An antibody Fv against a phage head-tail connector protein

The binder covered a mostly helical surface on a phage head-tail connector protein from the Bacillus subtilis group. The site took in the target's N-terminus, helices that mixed aliphatic and charged side chains, and a loop carrying neighbouring acidic residues. All structures and outcomes here were computer predictions, untested at the bench.

Target sequence: MQSLVNVKTLIPIKKDDVSKDDILILLIKRAEETVLGYCNLDELKPGMLSIVEDIAIIYYRNRRVQNLKGQTKGSLSETYRDDLPPTIYKRLNRFRRLKMA

Starting design: VH: EVQLVESGGGLVQPGGSLKLSCAASGFTFGEYYINWVRQAPGKGLEWVARIDTKAYNYDTYYADSVKDRFTISRDDSKNTAYLQMNNLKTEDTAVYYCARSTPFPLDGFRYWGQGTLVTVSS VL: QTVVTQEPSLTVSPGGTVTLTCGSSTGAITAADIINWVQQKPGQAPRGLIGSTSHKFSGTPARFSGSLLGGKAALTLSGVQPEDEAEYYCLLSGYSTQVFGGGTKLTVL

Backbone model:
Amino acid sequence: MQSLVNVKTLIPIKKDDVSKDDILILLIKRAEETVLGYCNLDELKPGMLSIVEDIAIIYYRNRRVQNLKGQTKGSLSETYRDDLPPTIYKRLNRFRRLKMA
Amino acid sequence: EVQLVESGGGLVQPGGSLKLSCAASGFTFGEYYINWVRQAPGKGLEWVARIDTKAYNYDTYYADSVKDRFTISRDDSKNTAYLQMNNLKTEDTAVYYCARSTPFPLDGFRYWGQGTLVTVSS
Amino acid sequence: QTVVTQEPSLTVSPGGTVTLTCGSSTGAITAADIINWVQQKPGQAPRGLIGSTSHKFSGTPARFSGSLLGGKAALTLSGVQPEDEAEYYCLLSGYSTQVFGGGTKLTVL
């Protein structure tokens, strides 16, 4: 839950404004899935906390832009993943586990 | 390998005090939350307390049943968390486990210690 | 105060399929809720099986799956084995509180 507080601070959203808490939790969960999948991990390493938070903020801001433009929601999770800046993947690479067959 | 080892359990009279320890190894202790969870004989699991990390000001949270009687703490230099239990009651009789959790929503309570028995009896 | 409700006991034959459920007194459980599943075999310490509704840890057998079902969290075992006989707890996590369900005793007969 501290990741929710951090994300709200960075957007920003006031601590006592809970109106976005549910959507922010969902976006943080999707950011976690993206990081685990990319890094081939079954749990997050502590050094990844800021990367997960940054991804969730990117997802949140991209969602607001799409809503303002009237875009469909059909590919929301695919859109979030495909739209991440290359610098996010560069930061993740140090955590990426080589998949052994 | 991640390990959590509880100690300090024993027999104590009602109104007495006891301090439990949770010694951790196999992970960067200071980056994880530590929880105490108890299980009365023949009963289910009851969450007791959580202590957050230094990055989150070591904030503490308690179940209502133990608030103001129990104090969770940690010493990151010793990789150890503690549960100070004061004014013990017979309903506090349980096996006490420590469990690791994270600042993320993805928080599985994946790793637990073996537990330490606290018996509160006159 | 939040109450988390689970079936007290369930029975399943070896090789069968069973679904354990987890409901909240405060309303329907959604994808925004933080749900974990913990297994405790007789005489043993608990271990986490599933985090964040559906994420299986690498030590969790493939026959376990977590999902949402009709406003509840669900743990489904497909192809149940005798060693799955255990108590299963769901954990609903909030910012400042953690609430375990009463546990489901799964008997494999």

Binder residues are marked HC for the heavy chain or LC for the light chain, with numbers running sequentially along each chain rather than following an antibody scheme. Each trial was made on the best design so far, the working design, and compared with it.

Trial 1 made the edit HC Pro105Glu in CDR-H3, where the proline lay against target Ile28 and Glu32. The variant ranked far lower and could not be placed reliably on the target. A carboxylate was probably a poor neighbour for both, since it would repel the glutamate and shed water beside the isoleucine.

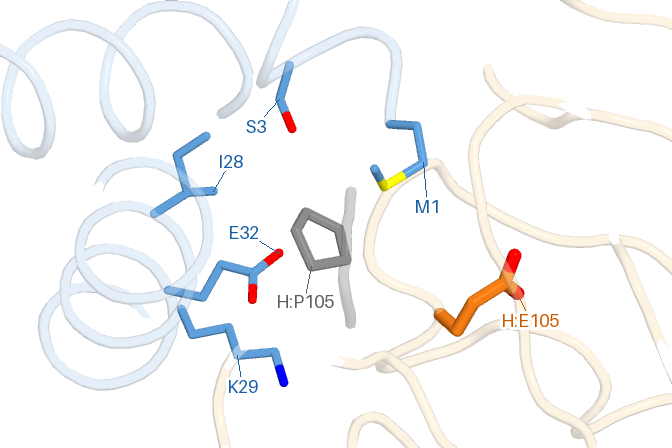
HC Pro105Glu is laid onto the earlier pose near target Ile28, Lys29 and Glu32, with the old side chain gray, the new one orange and target residues blue. Only one of the repeated predictions is pictured each time, with dashes for its possible hydrogen bonds; the discussion ignores those that don't recur across predictions.

Trial 2 tested HC Phe104Met. This CDR-H3 ring nestled among target Leu44, Leu49 and Val52 and also touched Glu32. Methionine ranked far lower, with no dependable binding geometry. Although hydrophobic, its thin, flexible chain may not have filled the patch as a broad, rigid ring did.

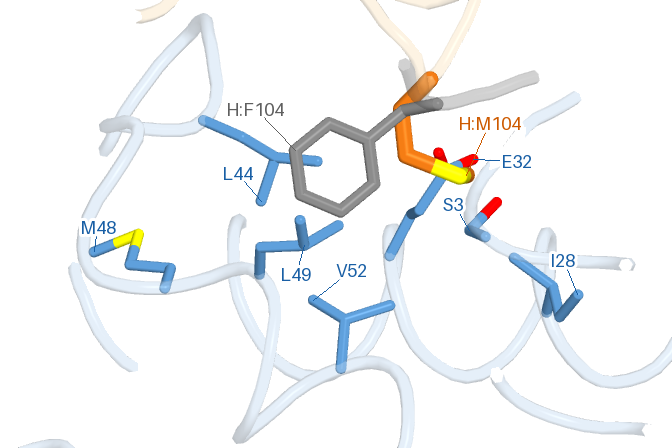
HC Phe104Met is overlaid on the earlier pose among target Glu32, Leu44, Leu49 and Val52.

In trial 3, LC Phe57Gly removed a CDR-L2 side chain that only grazed target Asp42. The design ranked far lower, and its placement became uncertain. So slight a contact did not explain the drop, though the ring may have supported the loop, whose LC His55 and Ser58 hydrogen-bonded to that aspartate.

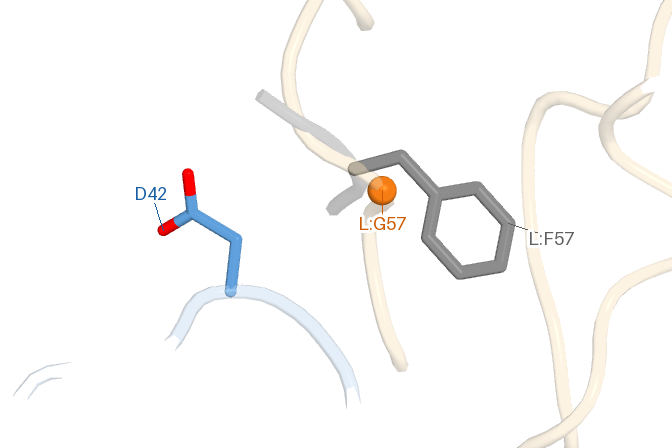
LC Phe57Gly is shown beside target Asp42.

Trial 4 turned to CDR-H2 with HC Tyr56Asp. The tyrosine rested on target Gln2 and Leu49 and hydrogen-bonded to Asn6. This edit ranked far lower and gave no trustworthy complex. Aspartate was probably too short to reach the same partners and too polar to cover the leucine.

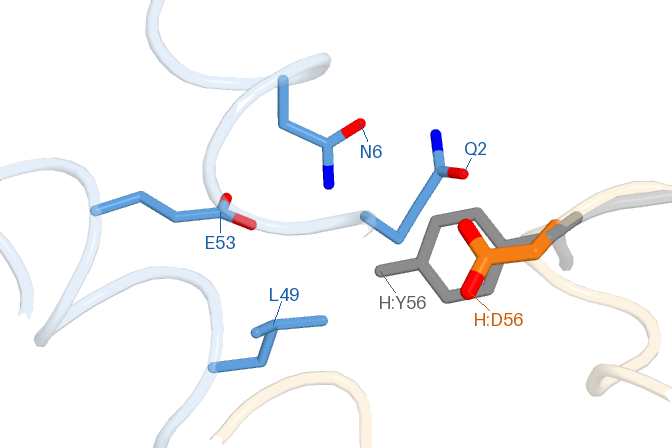
HC Tyr56Asp is laid onto the earlier pose with target Gln2, Asn6, Leu49 and Glu53.

Trial 5, HC Arg100His, replaced a CDR-H3 arginine that formed a salt bridge with target Glu43. It ranked far lower, leaving the binder's position unresolved. Histidine, shorter and mostly neutral, was unlikely to preserve the charge pairing with the acidic loop.

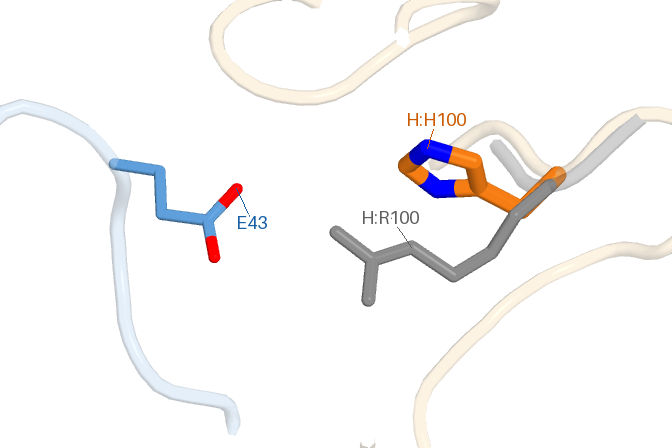
HC Arg100His is superposed on the earlier pose next to target Glu43.

Trial 6 introduced LC Gly94Ile in CDR-L3, at a glycine that just brushed target Met1. The result ranked far lower, without a clear docking arrangement. Target contacts offered little explanation, but a branched side chain may have crowded the binder's own loops.

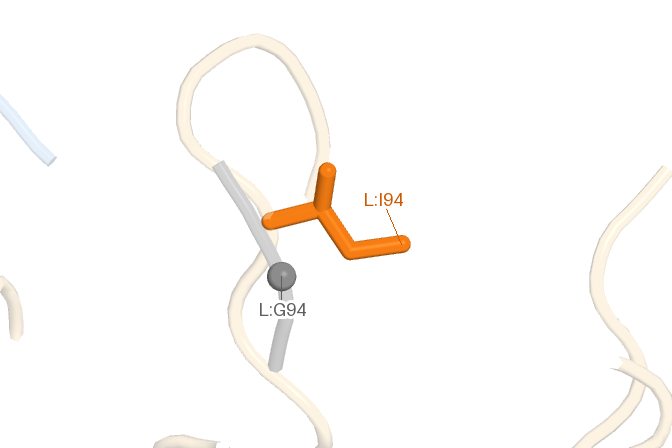
LC Gly94Ile is shown with no target residue near enough to draw.

In trial 7, LC Gly94Tyr put an aromatic side chain on the same glycine at the fringe of target Met1. It too ranked far lower and yielded no reliable complex. Together, these edits suggested that the position lacked room for bulk or needed glycine's backbone freedom.

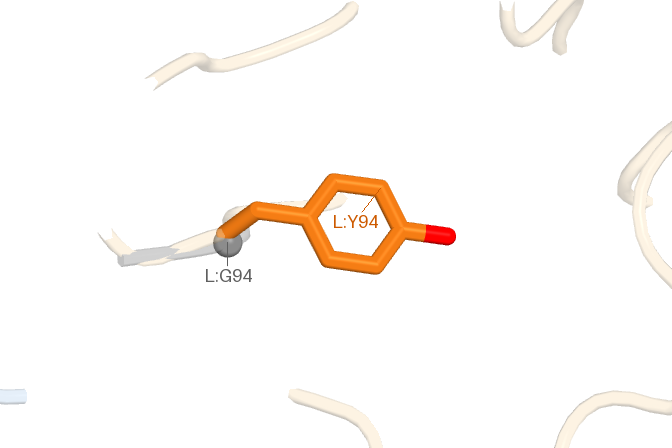
LC Gly94Tyr is laid onto the earlier pose, with no target residue in drawing range.

Trial 8 tested HC Asp107Asn, at a CDR-H3 residue with no consistent target contact. The variant ranked higher and became the working design. The asparagine hydrogen-bonded to the backbone of target Leu44, and HC Leu106 settled against target Glu32 and Glu33. Meanwhile HC Pro105 lost touch with target Ile28, and LC Ser58 lost its backbone hydrogen bond to target Asp42. The amide probably helped by supplying a hydrogen-bond donor while removing a negative charge near the acidic loop.

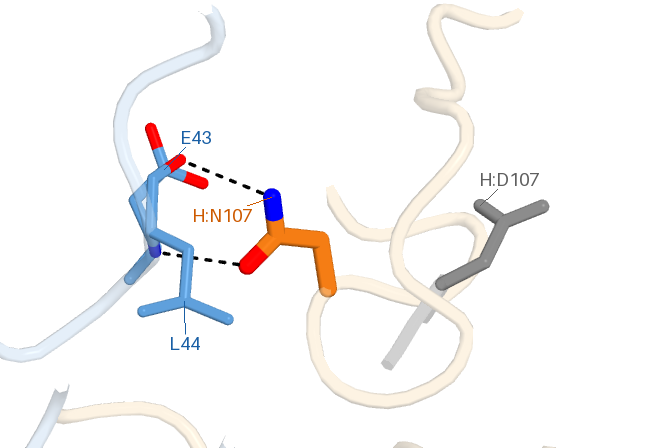
HC Asp107Asn is shown with target Glu43 and Leu44, the old binder laid onto the new pose.

Trial 9 made HC Phe104Lys, replacing a ring that now contacted target Glu32, Leu44, Met48, Leu49 and Val52. Lysine ranked far lower, and no convincing interface emerged. Despite the nearby glutamate, the patch was largely nonpolar, so the edit probably added the cost of burying a charge to the loss of the ring.

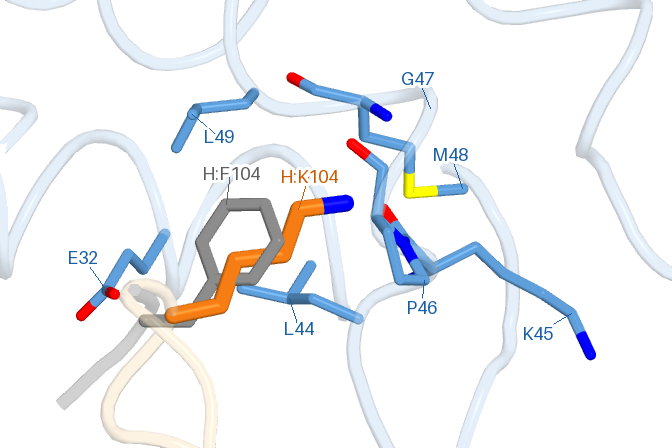
HC Phe104Lys is overlaid on the earlier pose near target Glu32, Leu44, Met48 and Leu49.

In trial 10, LC Tyr95Phe took the hydroxyl off a CDR-L3 ring lying against target Met1. The variant ranked about the same and was not kept. Phenylalanine held the same contact, suggesting that the hydroxyl contributed little.

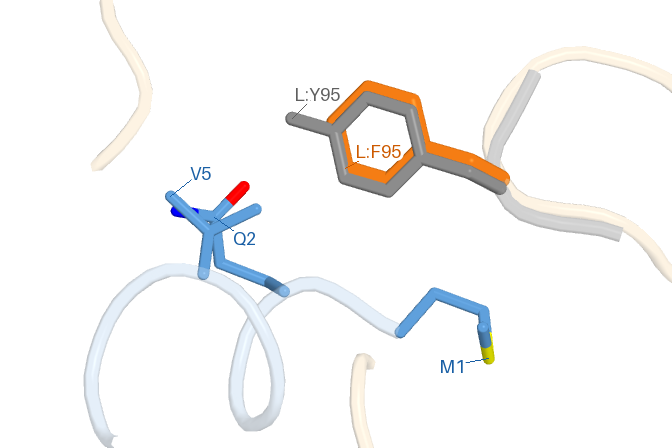
LC Tyr95Phe is shown with target Met1, Gln2 and Val5.

Trial 11 repeated HC Tyr56Asp on the updated working design, where the tyrosine leaned only on target Gln2. Again it ranked far lower, with no secure placement. Even with fewer steady contacts, the ring may have provided cover or loop support that a small acid could not.

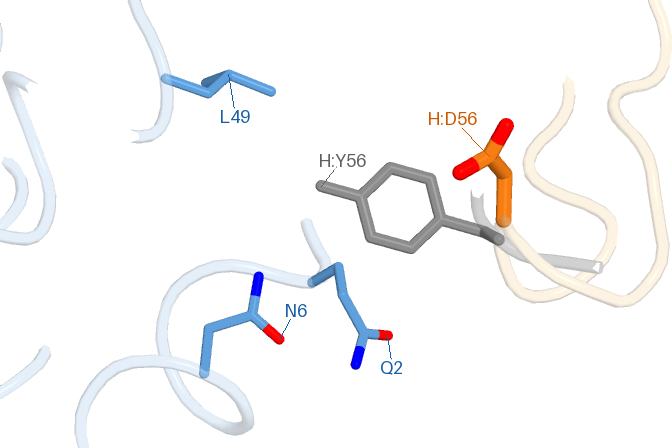
HC Tyr56Asp is shown near target Gln2, Asn6 and Leu49.

Trial 12 tried LC His55Leu in CDR-L2, where the histidine then made only glancing contact with target Leu36 and Asp42. The edit ranked far lower and left the complex ill-defined. Those contacts hardly accounted for it, but the histidine had hydrogen-bonded to the backbone of target Asp42 in the starting design, so a polar side chain may have mattered.

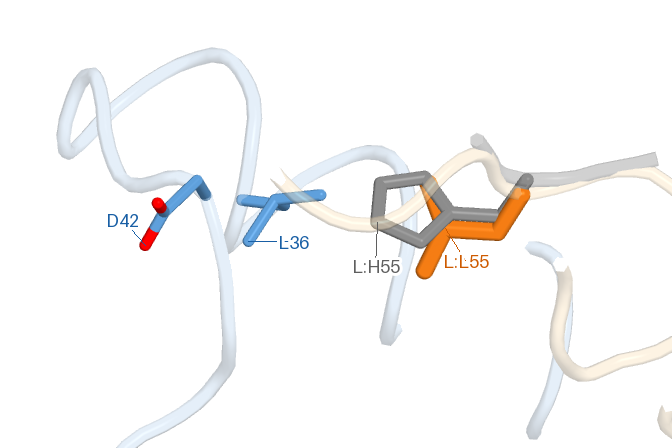
LC His55Leu is laid onto the earlier pose beside target Leu36 and Asp42.

Trial 13 made HC Pro105Lys, at a proline that by then only skimmed target Glu32. This variant ranked far lower and could not be docked with confidence. Lysine might have paired with the glutamate, but it may instead have been repelled by target Lys29. Neither charge tried had suited the position.

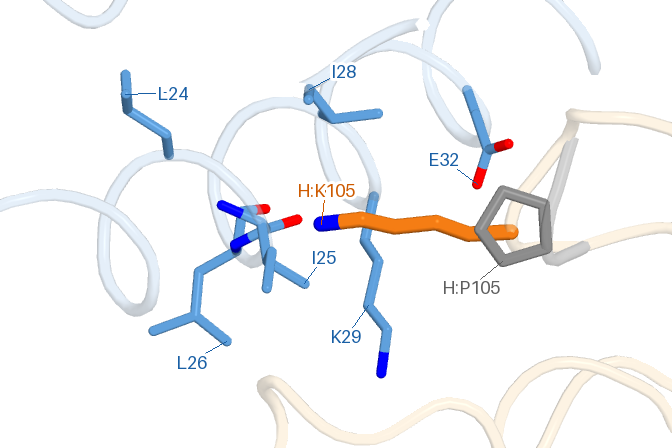
HC Pro105Lys is superposed on the earlier pose near target Ile25, Ile28, Lys29 and Glu32.

In trial 14, HC Ser101Thr added a methyl group to a CDR-H3 residue with no persistent target contact. The design ranked higher, and the edit was carried forward alongside HC Asp107Asn. Threonine made no lasting contact either, but HC Phe104 gained one with target Pro46. The benefit was presumably indirect, perhaps from the branched side chain steadying the loop.

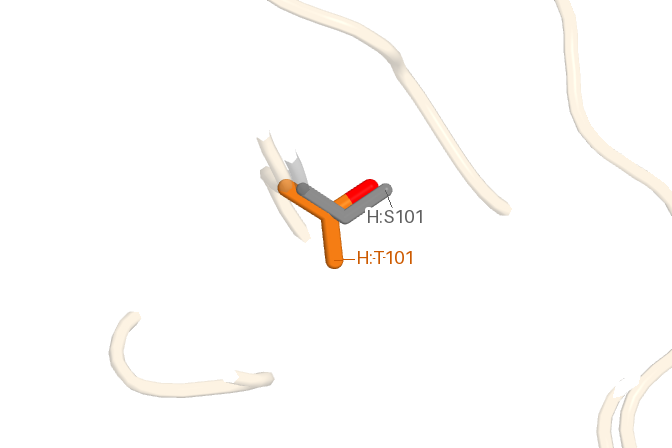
HC Ser101Thr is shown with no target residue close enough to include.

Trial 15 tested HC Pro105Leu, the proline now resting against target Met1. Leucine ranked higher and joined the working design. It kept that contact, reached target Ile28, Lys29 and Glu32, and made a backbone hydrogen bond to the glutamate. LC Ser52 also gained a hydrogen bond to target Lys29, and LC His55 closed onto target Leu36. An uncharged aliphatic side chain probably suited the isoleucine and the hydrocarbon stems of the charged residues. Replacing proline also freed a backbone NH, but glutamate and lysine would have done so too, which pointed to the side chain as the difference.

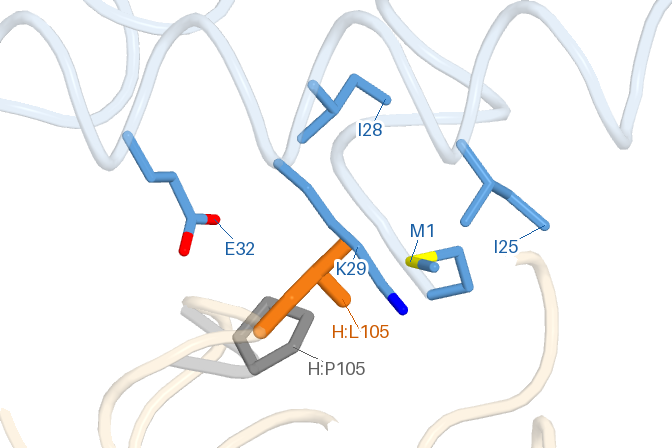
HC Pro105Leu is shown among target Met1, Ile28, Lys29 and Glu32.

Trial 16 made HC Tyr32Met in CDR-H1, where the ring lay on target Pro46. The variant ranked lower and was set aside. Methionine still touched the proline, but HC Asn107 lost both its packing against target Leu44 and its hydrogen bond to that residue's backbone. The tyrosine may therefore have helped hold CDR-H3 in position.

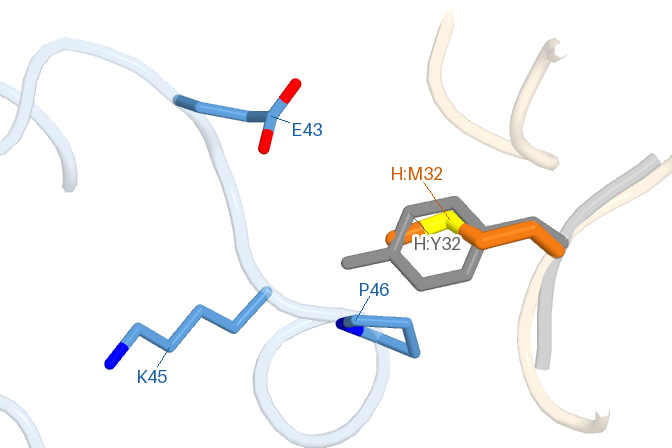
HC Tyr32Met is shown with target Glu43, Lys45 and Pro46.

The best design overall came from trial 15 and carried HC Ser101Thr/Pro105Leu/Asp107Asn, with the light chain unchanged. It ranked far higher than the start, and its interface was predicted with confidence.

Final design: VH: EVQLVESGGGLVQPGGSLKLSCAASGFTFGEYYINWVRQAPGKGLEWVARIDTKAYNYDTYYADSVKDRFTISRDDSKNTAYLQMNNLKTEDTAVYYCARTTPFLLNGFRYWGQGTLVTVSS VL: QTVVTQEPSLTVSPGGTVTLTCGSSTGAITAADIINWVQQKPGQAPRGLIGSTSHKFSGTPARFSGSLLGGKAALTLSGVQPEDEAEYYCLLSGYSTQVFGGGTKLTVL

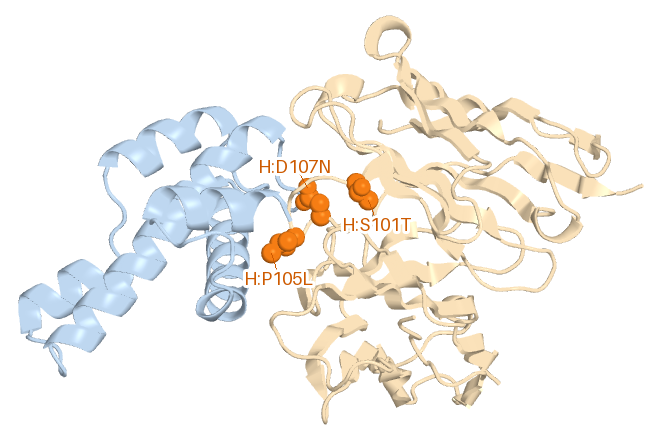
The whole final complex is shown with the target pale blue, the binder pale orange and the side chains of HC Ser101Thr/Pro105Leu/Asp107Asn as orange spheres.

The predictions favored an interface centred on CDR-H3. They preferred the aromatic HC Phe104 in the hydrophobic patch around target Leu44, Leu49 and Val52, and the aliphatic HC Leu105 beside target Ile28, with HC Leu106 lying along the same helix. At the acidic loop, they favored a neutral donor, HC Asn107, for the backbone of target Leu44, and a long cation, HC Arg100, for target Glu43. HC Arg110, never edited, added salt bridges to target Asp42 and Glu43.

Around that core, the predictions favored threonine at HC 101, glycine at LC 94, histidine at LC 55, and rings at HC 32, HC 56 and LC 57, while LC 95 accepted tyrosine or phenylalanine. They argued against lysine or methionine at HC 104, either charge at HC 105, acids at HC 56 or HC 107, and bulk at LC 94. Slight contact with the target was no sign that a residue could safely be replaced.